Designing a minibinder against a tetratricopeptide repeat protein

The target was a tetratricopeptide repeat-containing protein from Roseobacteraceae, or possibly one domain of it. Its site consisted of helical surface and adjoining loops, ending in an extended stretch near the C-terminus.

Target sequence: MRLPFLSVCFWAVVALSVNAQEGDSTDLSRYEVFKEGETIVSLDRLQTMEDEYKTLVAEAECKEALPMIVAFYEAANKTSNILRRGNEPFYDATRDDRESVGRNRDLLNTLIAAENASNNLIKQRNVAWVEEAKCLLQVGDNEAAIHRLYRALDYIGTDHDEQALWKEARDLLWKEVGFRTDQ

Starting binder sequence: MSDRVFEILDSDDDDYTVEELIEAYKEFFEERGRSFSYDKSKPPPNLRFLKKIVRLFVRHFDFLFSN

Co-folded model of the target and the binder:
């Protein structure tokens, strides 16, 4: 893995794909997001990938959709991990360094945006996992669908943001394994 | 922990059958005032994986019925 100075300091979530600006009088460059050696997918491209797979799913083109769903959630997961690792120096910093970052409004806003983008990408990954399972059922690969639904249920939160998705995945899995409740 | 479902979940994989686990899971529901039935046309893939599935939903039992 390579550290950044990639000229990074930041503006907004879109700017994570562009490079941060520099010129900060305090050198906080180690708190910038940096790239791994794998393919880096911008948030705009991730949104395009999500829109494309959802279009295929809405058209019931599951055979074509499946590789795009997988490509999307793999990219979303990797990008979320990169953003989370980019924030780790801040979370592991001394109290003094965290206070210095907190006084730098642009850097603090970038860290917040990266955290929010990382969390949103995980939620989008979770949706894509359930959509993959639904497509696997449509093409008749029920064993793969059951495994995907179990994985999804293990990671999807039961809070107000994700509980509806969790319950959808539960209903699909229960139907496929033959579990029923009369409620 | 006296429920039969937990006994089976904590056991070695070769001590019980799929049918015994499903029956214990049904008993777990009924002891808590909930209905449960099993569609015999849909056999689960294997005991080890079924244990994982049952363990997940036992852990989230109260949430299963929340709105």
């Amino acid at each position: 893995m390579r550290l950044p100075f990639l000229s990074v300091c930041f503006w907004a979530v879109v700017a994570l794909s562009v490079n941060a600006q520099e010129g900060d009088s305090t050198d906080l460059s180690r708190y910038e997001v940096f790239k791994e050696g794998e393919t880096i997918v911008s948030l705009d491209r991730l949104q395009t990938m999500e829109d494309e797979y959802k279009t295929l799913v809405a058209e019931a083109e599951c055979k074509e959709a499946l590789p795009m769903i997988v490509a999307f959630y793999e990219a979303a997961n990797k990008t979320s991990n990169i953003l989370r690792r980019g924030n780790e120096p801040f979370y592991d910093a001394t109290r003094d360094d965290r206070e210095s970052v907190g006084r730098n409004r642009d850097l603090l806003n970038t860290l917040i945006a990266a955290e929010n983008a990382s969390n949103n990408l995980i939620k989008q990954r979770n949706v894509a996992w359930v959509e993959e399972a639904k497509c696997l059922l449509q093409v008749g690969d029920n064993e793969a669908a059951i495994h995907r639904l179990y994985r999804a249920l293990d990671y999807i939160g039961t809070d107000h943001d994700e509980q509806a998705l969790w319950k959808e995945a539960r209903d699909l899995l229960w139907k496929e394994v033959g579990f029923r409740t009369d409620q | 922990m006296s429920d039969r479902v937990f006994e089976i979940l904590d056991s070695d994989d070769d001590d019980y059958t799929v049918e015994e686990l499903i029956e214990a899971y049904k008993e777990f529901f009924e002891e808590r005032g909930r209905s449960f039935s099993y569609d015999k046309s849909k056999p689960p893939p294997n005991l080890r994986f079924l244990k994982k599935i049952v363990r997940l939903f036992v852990r989230h039992f109260d949430f299963l019925f929340s709105n």

All structures and binding effects described here were computed, and none was measured. Substitutions were made in the 67-residue binder, so residues numbered above 67 belong to the target. Each design was built on, and compared with, the best one so far, called the baseline.

1. The first design combined I22V and L56I. I22, in helix 2, had no steady target contact, while L56, in helix 3, rested against target Y150 and L153. The pair made for a far worse predicted binder. No reliable bound arrangement emerged, so contacts could not explain the result or apportion it between the substitutions.

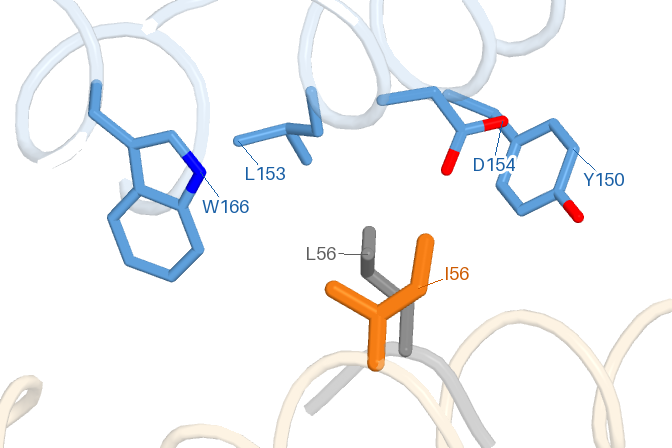
L56I near target Y150, L153, D154 and W166, with the old side chain gray, the new one orange and target residues blue. The close-ups each come from a single predicted structure, whose polar contacts are dashed; some don't hold up in repeat predictions, and the text doesn't count them.

2. The loop substitutions R34K and K42R were made together. R34 had grazed target Q183, and K42 had formed a salt bridge with E176 and lain against G178. The predicted outcome was a decline. Both replacements kept the positive charge and the same contacts, leaving the loss unexplained.

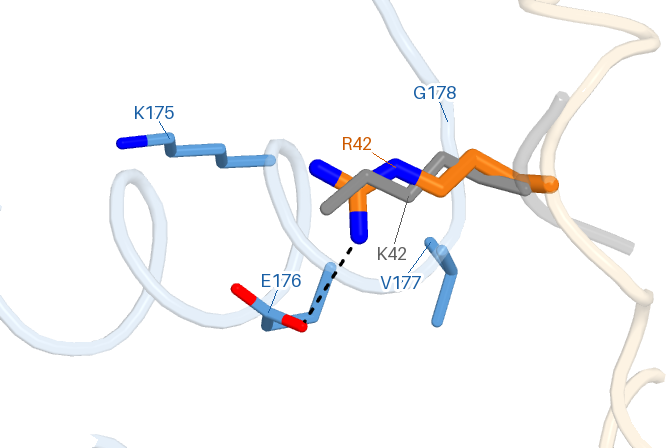
K42R beside target K175, E176, V177 and G178.

3. L56I was tried alone, at the leucine touching target Y150 and L153. Predicted binding worsened sharply. I56 reached Y150 but no longer L153. Isoleucine matches leucine in size but branches nearer the backbone, which may have suited both the helix and this surface less well.

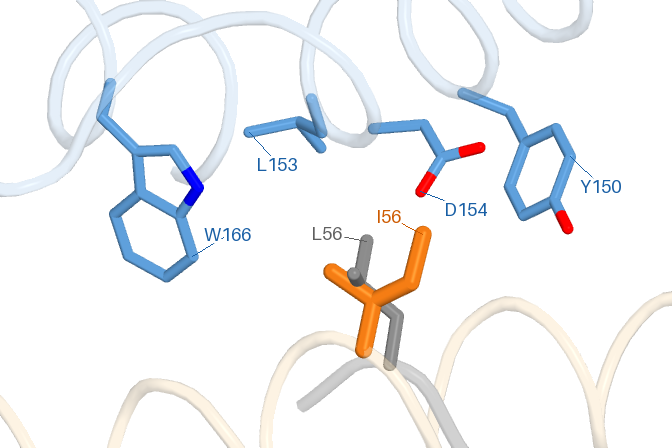
L56I with target Y150, L153, D154 and W166.

4. F29A was paired with R34K. F29, in helix 2, had packed against target W174, and R34 had brushed Q183. This made for a worse predicted binder. Neither new residue held a target contact, and binder F57 shifted from L153 and W166 toward F179. Removing an aromatic partner of W174 was a plausible cause, though R34K could have contributed.

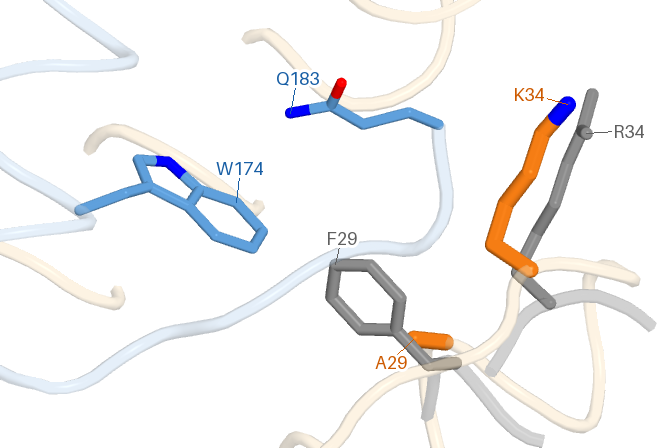
F29A and R34K near target W174 and Q183.

5. L56I was combined with L64M, also in helix 3. L56 had touched target Y150 and L153; L64 had lain against W166, R170 and W174, its backbone hydrogen-bonded to R170. The modelled result was a decline. M64 kept those contacts, and I56 kept its own while adding D154, but the F29 contact with W174 and the K42 salt bridge disappeared. Touching more residues locally evidently did not guarantee a better overall fit.

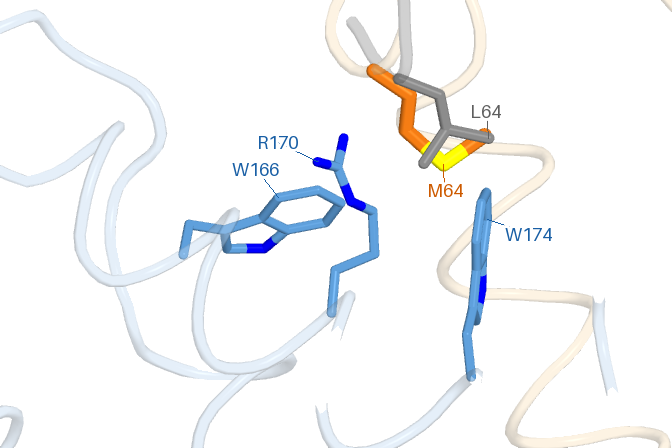
L64M beside target W166, R170 and W174.

6. R59L replaced a helix 3 arginine that only just reached target D154. Predicted binding worsened. L59 made no steady contact. Opposite charges attract even without close packing, so the arginine had probably offered the aspartate something leucine could not.

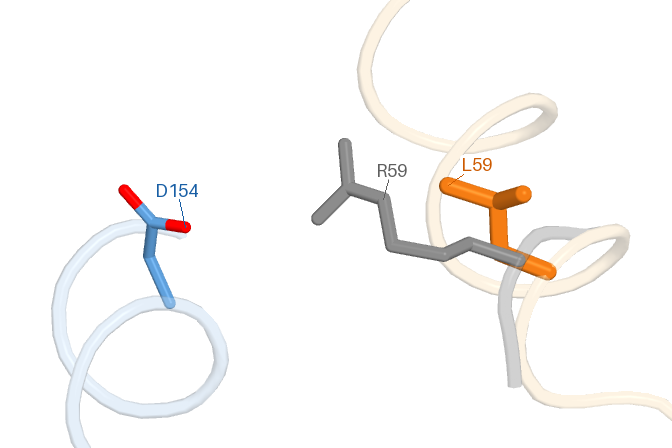
R59L near target D154.

7. R34L and D39Q changed the loop. R34 had skimmed target Q183, while D39 had rested on G178 and shared a backbone-to-backbone hydrogen bond with it. The pair made for a much worse predicted binder. L34 had no steady contact, and Q39 kept the hydrogen bond but not the packing. Binder K42 lost both E176 and G178, and L64 lost W174. New contacts appeared elsewhere, but a loosened loop may have outweighed them; neither substitution could be singled out.

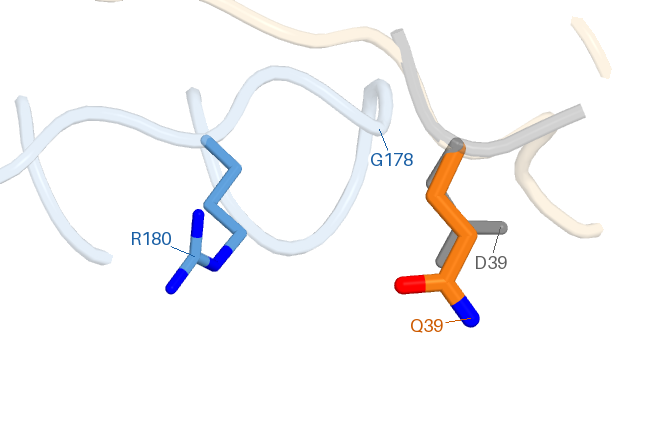
D39Q beside target G178 and R180.

8. P43I replaced a loop proline that had no steady target contact. The predicted outcome was an improvement, and this design became the baseline. I43 packed against target F179, as binder I22 now did too. Y25 gained W174, and K42 gained a hydrogen bond to the backbone of K175, although a few contacts, including L50 with F179, were lost. The larger hydrophobic side chain probably helped enclose the F179 ring, and removing proline may also have let the loop settle differently.

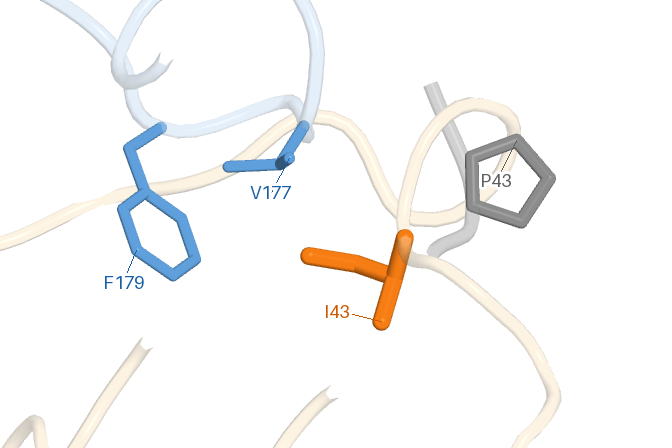
P43I beside target V177 and F179.

9. D3E and F63L came next. D3, near the N-terminus, had no steady target contact. F63, in helix 3, had packed against target T158 and W166, with its backbone bonded to R170. Predicted binding improved, and both substitutions joined P43I in the baseline. E3 stayed clear of the target, L63 preserved the phenylalanine's contacts, and binder R59 formed a salt bridge with D154. The smaller leucine may have let the helix seat better, but its effect was not separated from that of D3E.

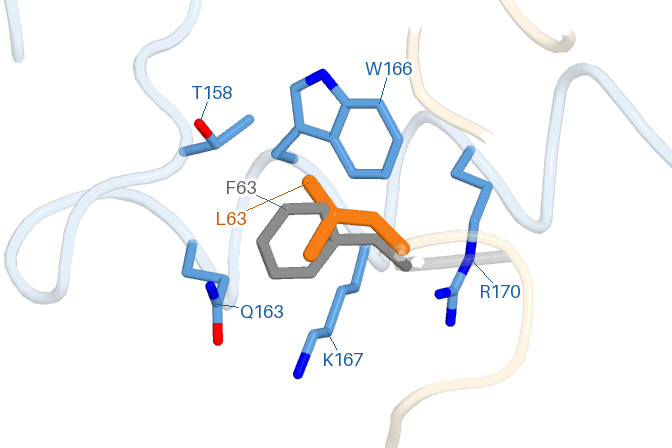
F63L among target T158, Q163, W166, K167 and R170.

10. F65A shortened a residue in the C-terminal loop that had only brushed target R170. It made for a worse predicted binder. A65 had no steady contact, and the backbone of neighbouring S66 lost its hydrogen bond to R170. The phenylalanine may have helped position the binder's tail.

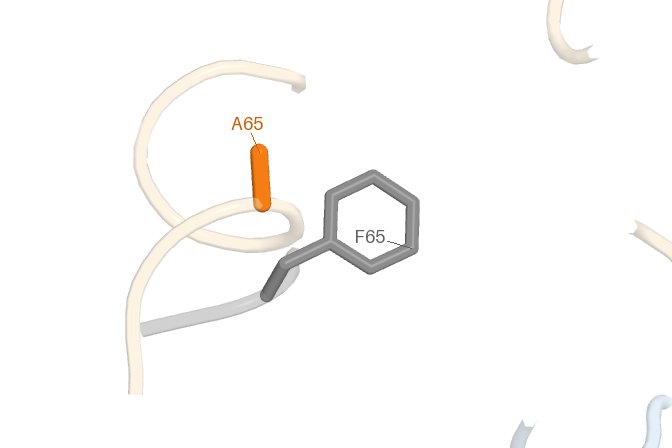
F65A, with no target residue close enough to be drawn.

11. L56I was tested on the updated baseline, where L56 still touched target Y150 and L153. The computed outcome was a decline. I56 kept both partners, and helix 3 gained contacts elsewhere, but the K42 salt bridge with E176 was lost. Losing L153, as in design 3, therefore could not be the whole explanation; side-chain shape or helix preference seemed a likelier common cause.

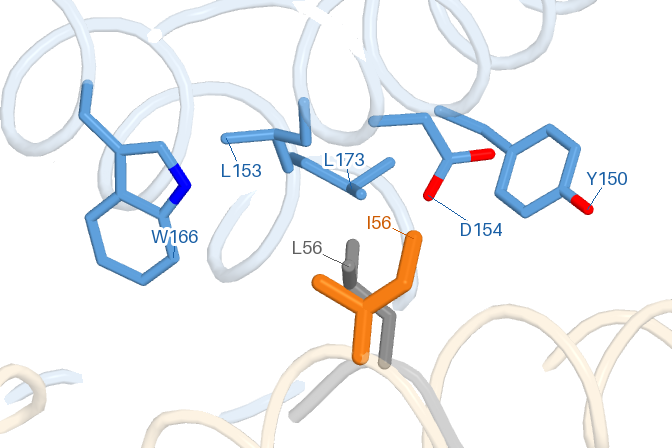
L56I near target Y150, L153, D154, W166 and L173.

12. L64A trimmed the helix 3 leucine that packed against target W174 and bonded to R170 through its backbone. Predicted binding worsened. A64 kept the hydrogen bond and touched W166 in place of W174. Binder Y25, F29 and F36 also lost W174, despite gains elsewhere. The leucine's bulk probably supported the whole hydrophobic cluster around that tryptophan.

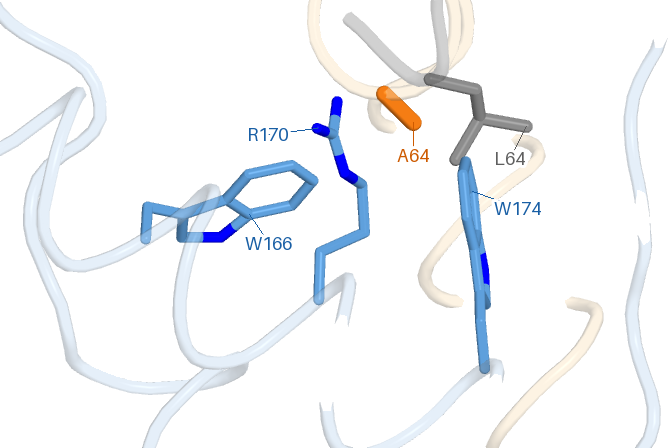
L64A beside target W166, R170 and W174.

13. I22V was paired with K40L. I22 now packed against target F179, while K40, in the loop, had no steady contact. The pair made for a worse predicted binder. V22 scarcely reached F179, L40 found no partner, Y38 lost F179, and the K42 salt bridge broke. Valine may have been too short for this position, though the contribution of K40L remained unknown.

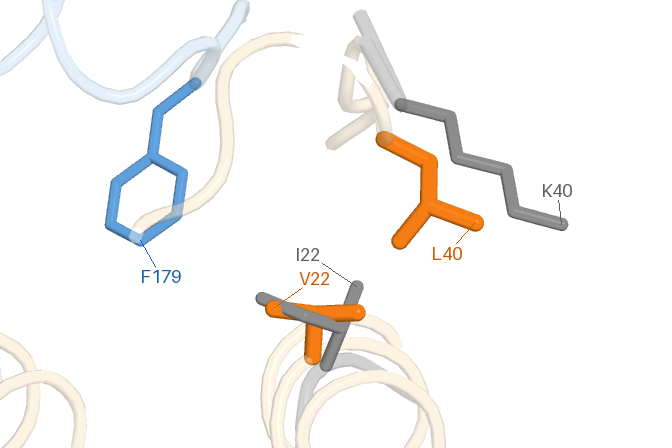
I22V and K40L, with target F179.

14. F29A and E31S both altered helix 2. F29 had lain against target W174, and E31 had no steady contact. The predicted outcome was a steep decline. Neither replacement engaged the target; binder Y25 lost W174 and F179, and F36 lost W174, although L63 gained Q163 and K167. As in design 4, removing the ring probably weakened packing around W174. Serine might also have destabilized the helix, and F29A was never tested alone.

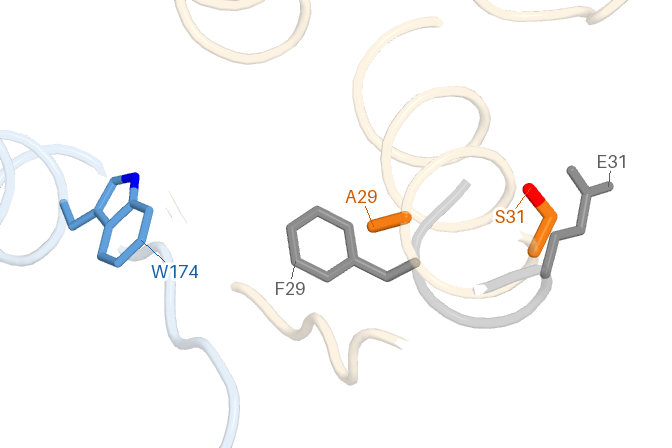
F29A and E31S, with target W174.

15. N46S changed a loop residue just before helix 3 that had no steady target contact. Predicted binding worsened. S46 made no contact either, but binder I22 and I43 lost F179, and K42 lost its bond to K175. New contacts from S35 and Y38 apparently did not compensate. The asparagine may have shaped the loop that presented I43.

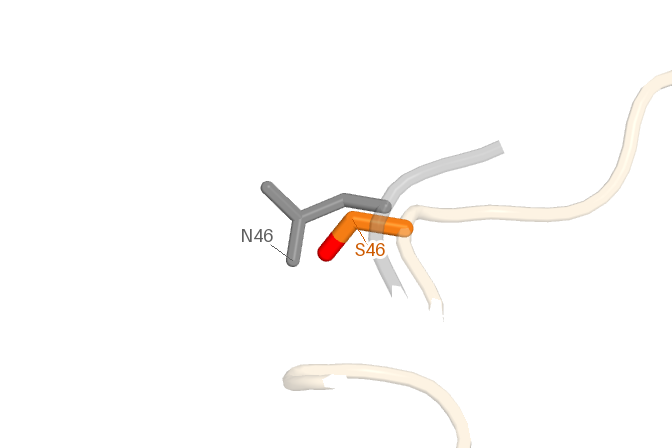
N46S, with no target residue near enough to be shown.

16. P45L replaced another loop proline without a steady target contact. It made for a worse predicted binder. L45 reached target V177, L50 regained F179 and S35 added hydrogen bonds, but Y25 lost W174, and K42 lost its bonds to K175 and E176. Proline restricts the backbone, and here that restraint may have been worth more than an added hydrophobic contact.

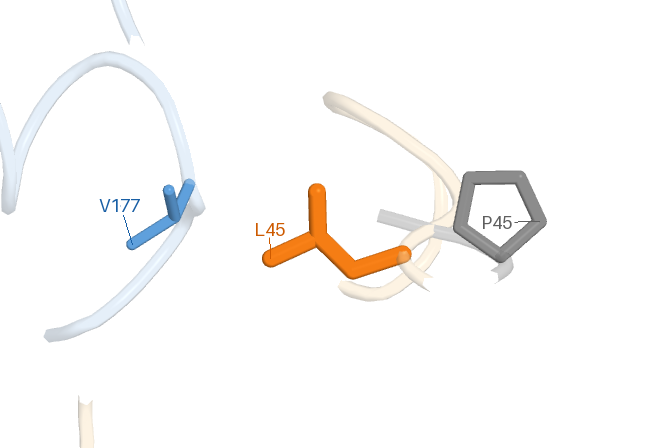
P45L beside target V177.

17. P45L was combined with L56I. P45 had no steady contact, and L56 had rested on target Y150 and L153. The predicted outcome was a large decline. L45 touched V177, and I56 touched Y150, L153 and D154, but Y25 lost W174, I43 lost F179, and the K42 salt bridge disappeared. Each substitution had been unfavourable alone on this baseline, and their penalties probably accumulated.

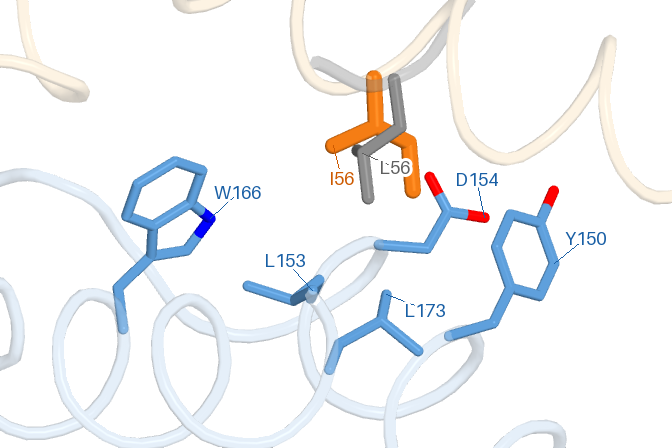
L56I with target Y150, L153, D154, W166 and L173.

The best binder overall was design 9, carrying D3E, P43I and F63L. It was predicted to bind far better than the starting design, with a confidently modelled interface.

Final binder sequence: MSERVFEILDSDDDDYTVEELIEAYKEFFEERGRSFSYDKSKIPPNLRFLKKIVRLFVRHFDLLFSN

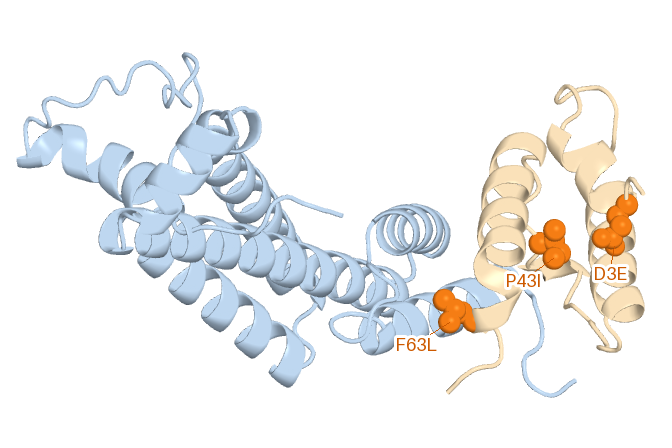
The whole final complex, with the target pale blue, the binder pale orange and side chains differing from the start shown as orange spheres.

The predictions favoured a binder that surrounded target W174 and F179 with substantial hydrophobic side chains: aromatics at 25, 29, 36, 38 and 57, isoleucines at 22 and 43, and leucine at 64. Along helix 3, F49, K52 and L56 covered target Y150, while H60 and L63 met W166. The best-supported individual preferences were isoleucine over proline at 43, leucine over isoleucine at 56, and leucine over alanine at 64.

Around that core, the models favoured positive side chains facing target acids, K42 for E176 and R59 for D154. Backbone hydrogen bonds tied binder S37 and D39 to target R180 and G178, and the binder's C-terminal end to R170. The changes to avoid, by these predictions, were isoleucine at 56, shrinking the side chains around W174, removing the charge at 59, and replacing P45, N46 or F65, which seemed to support the interface while hardly touching the target themselves.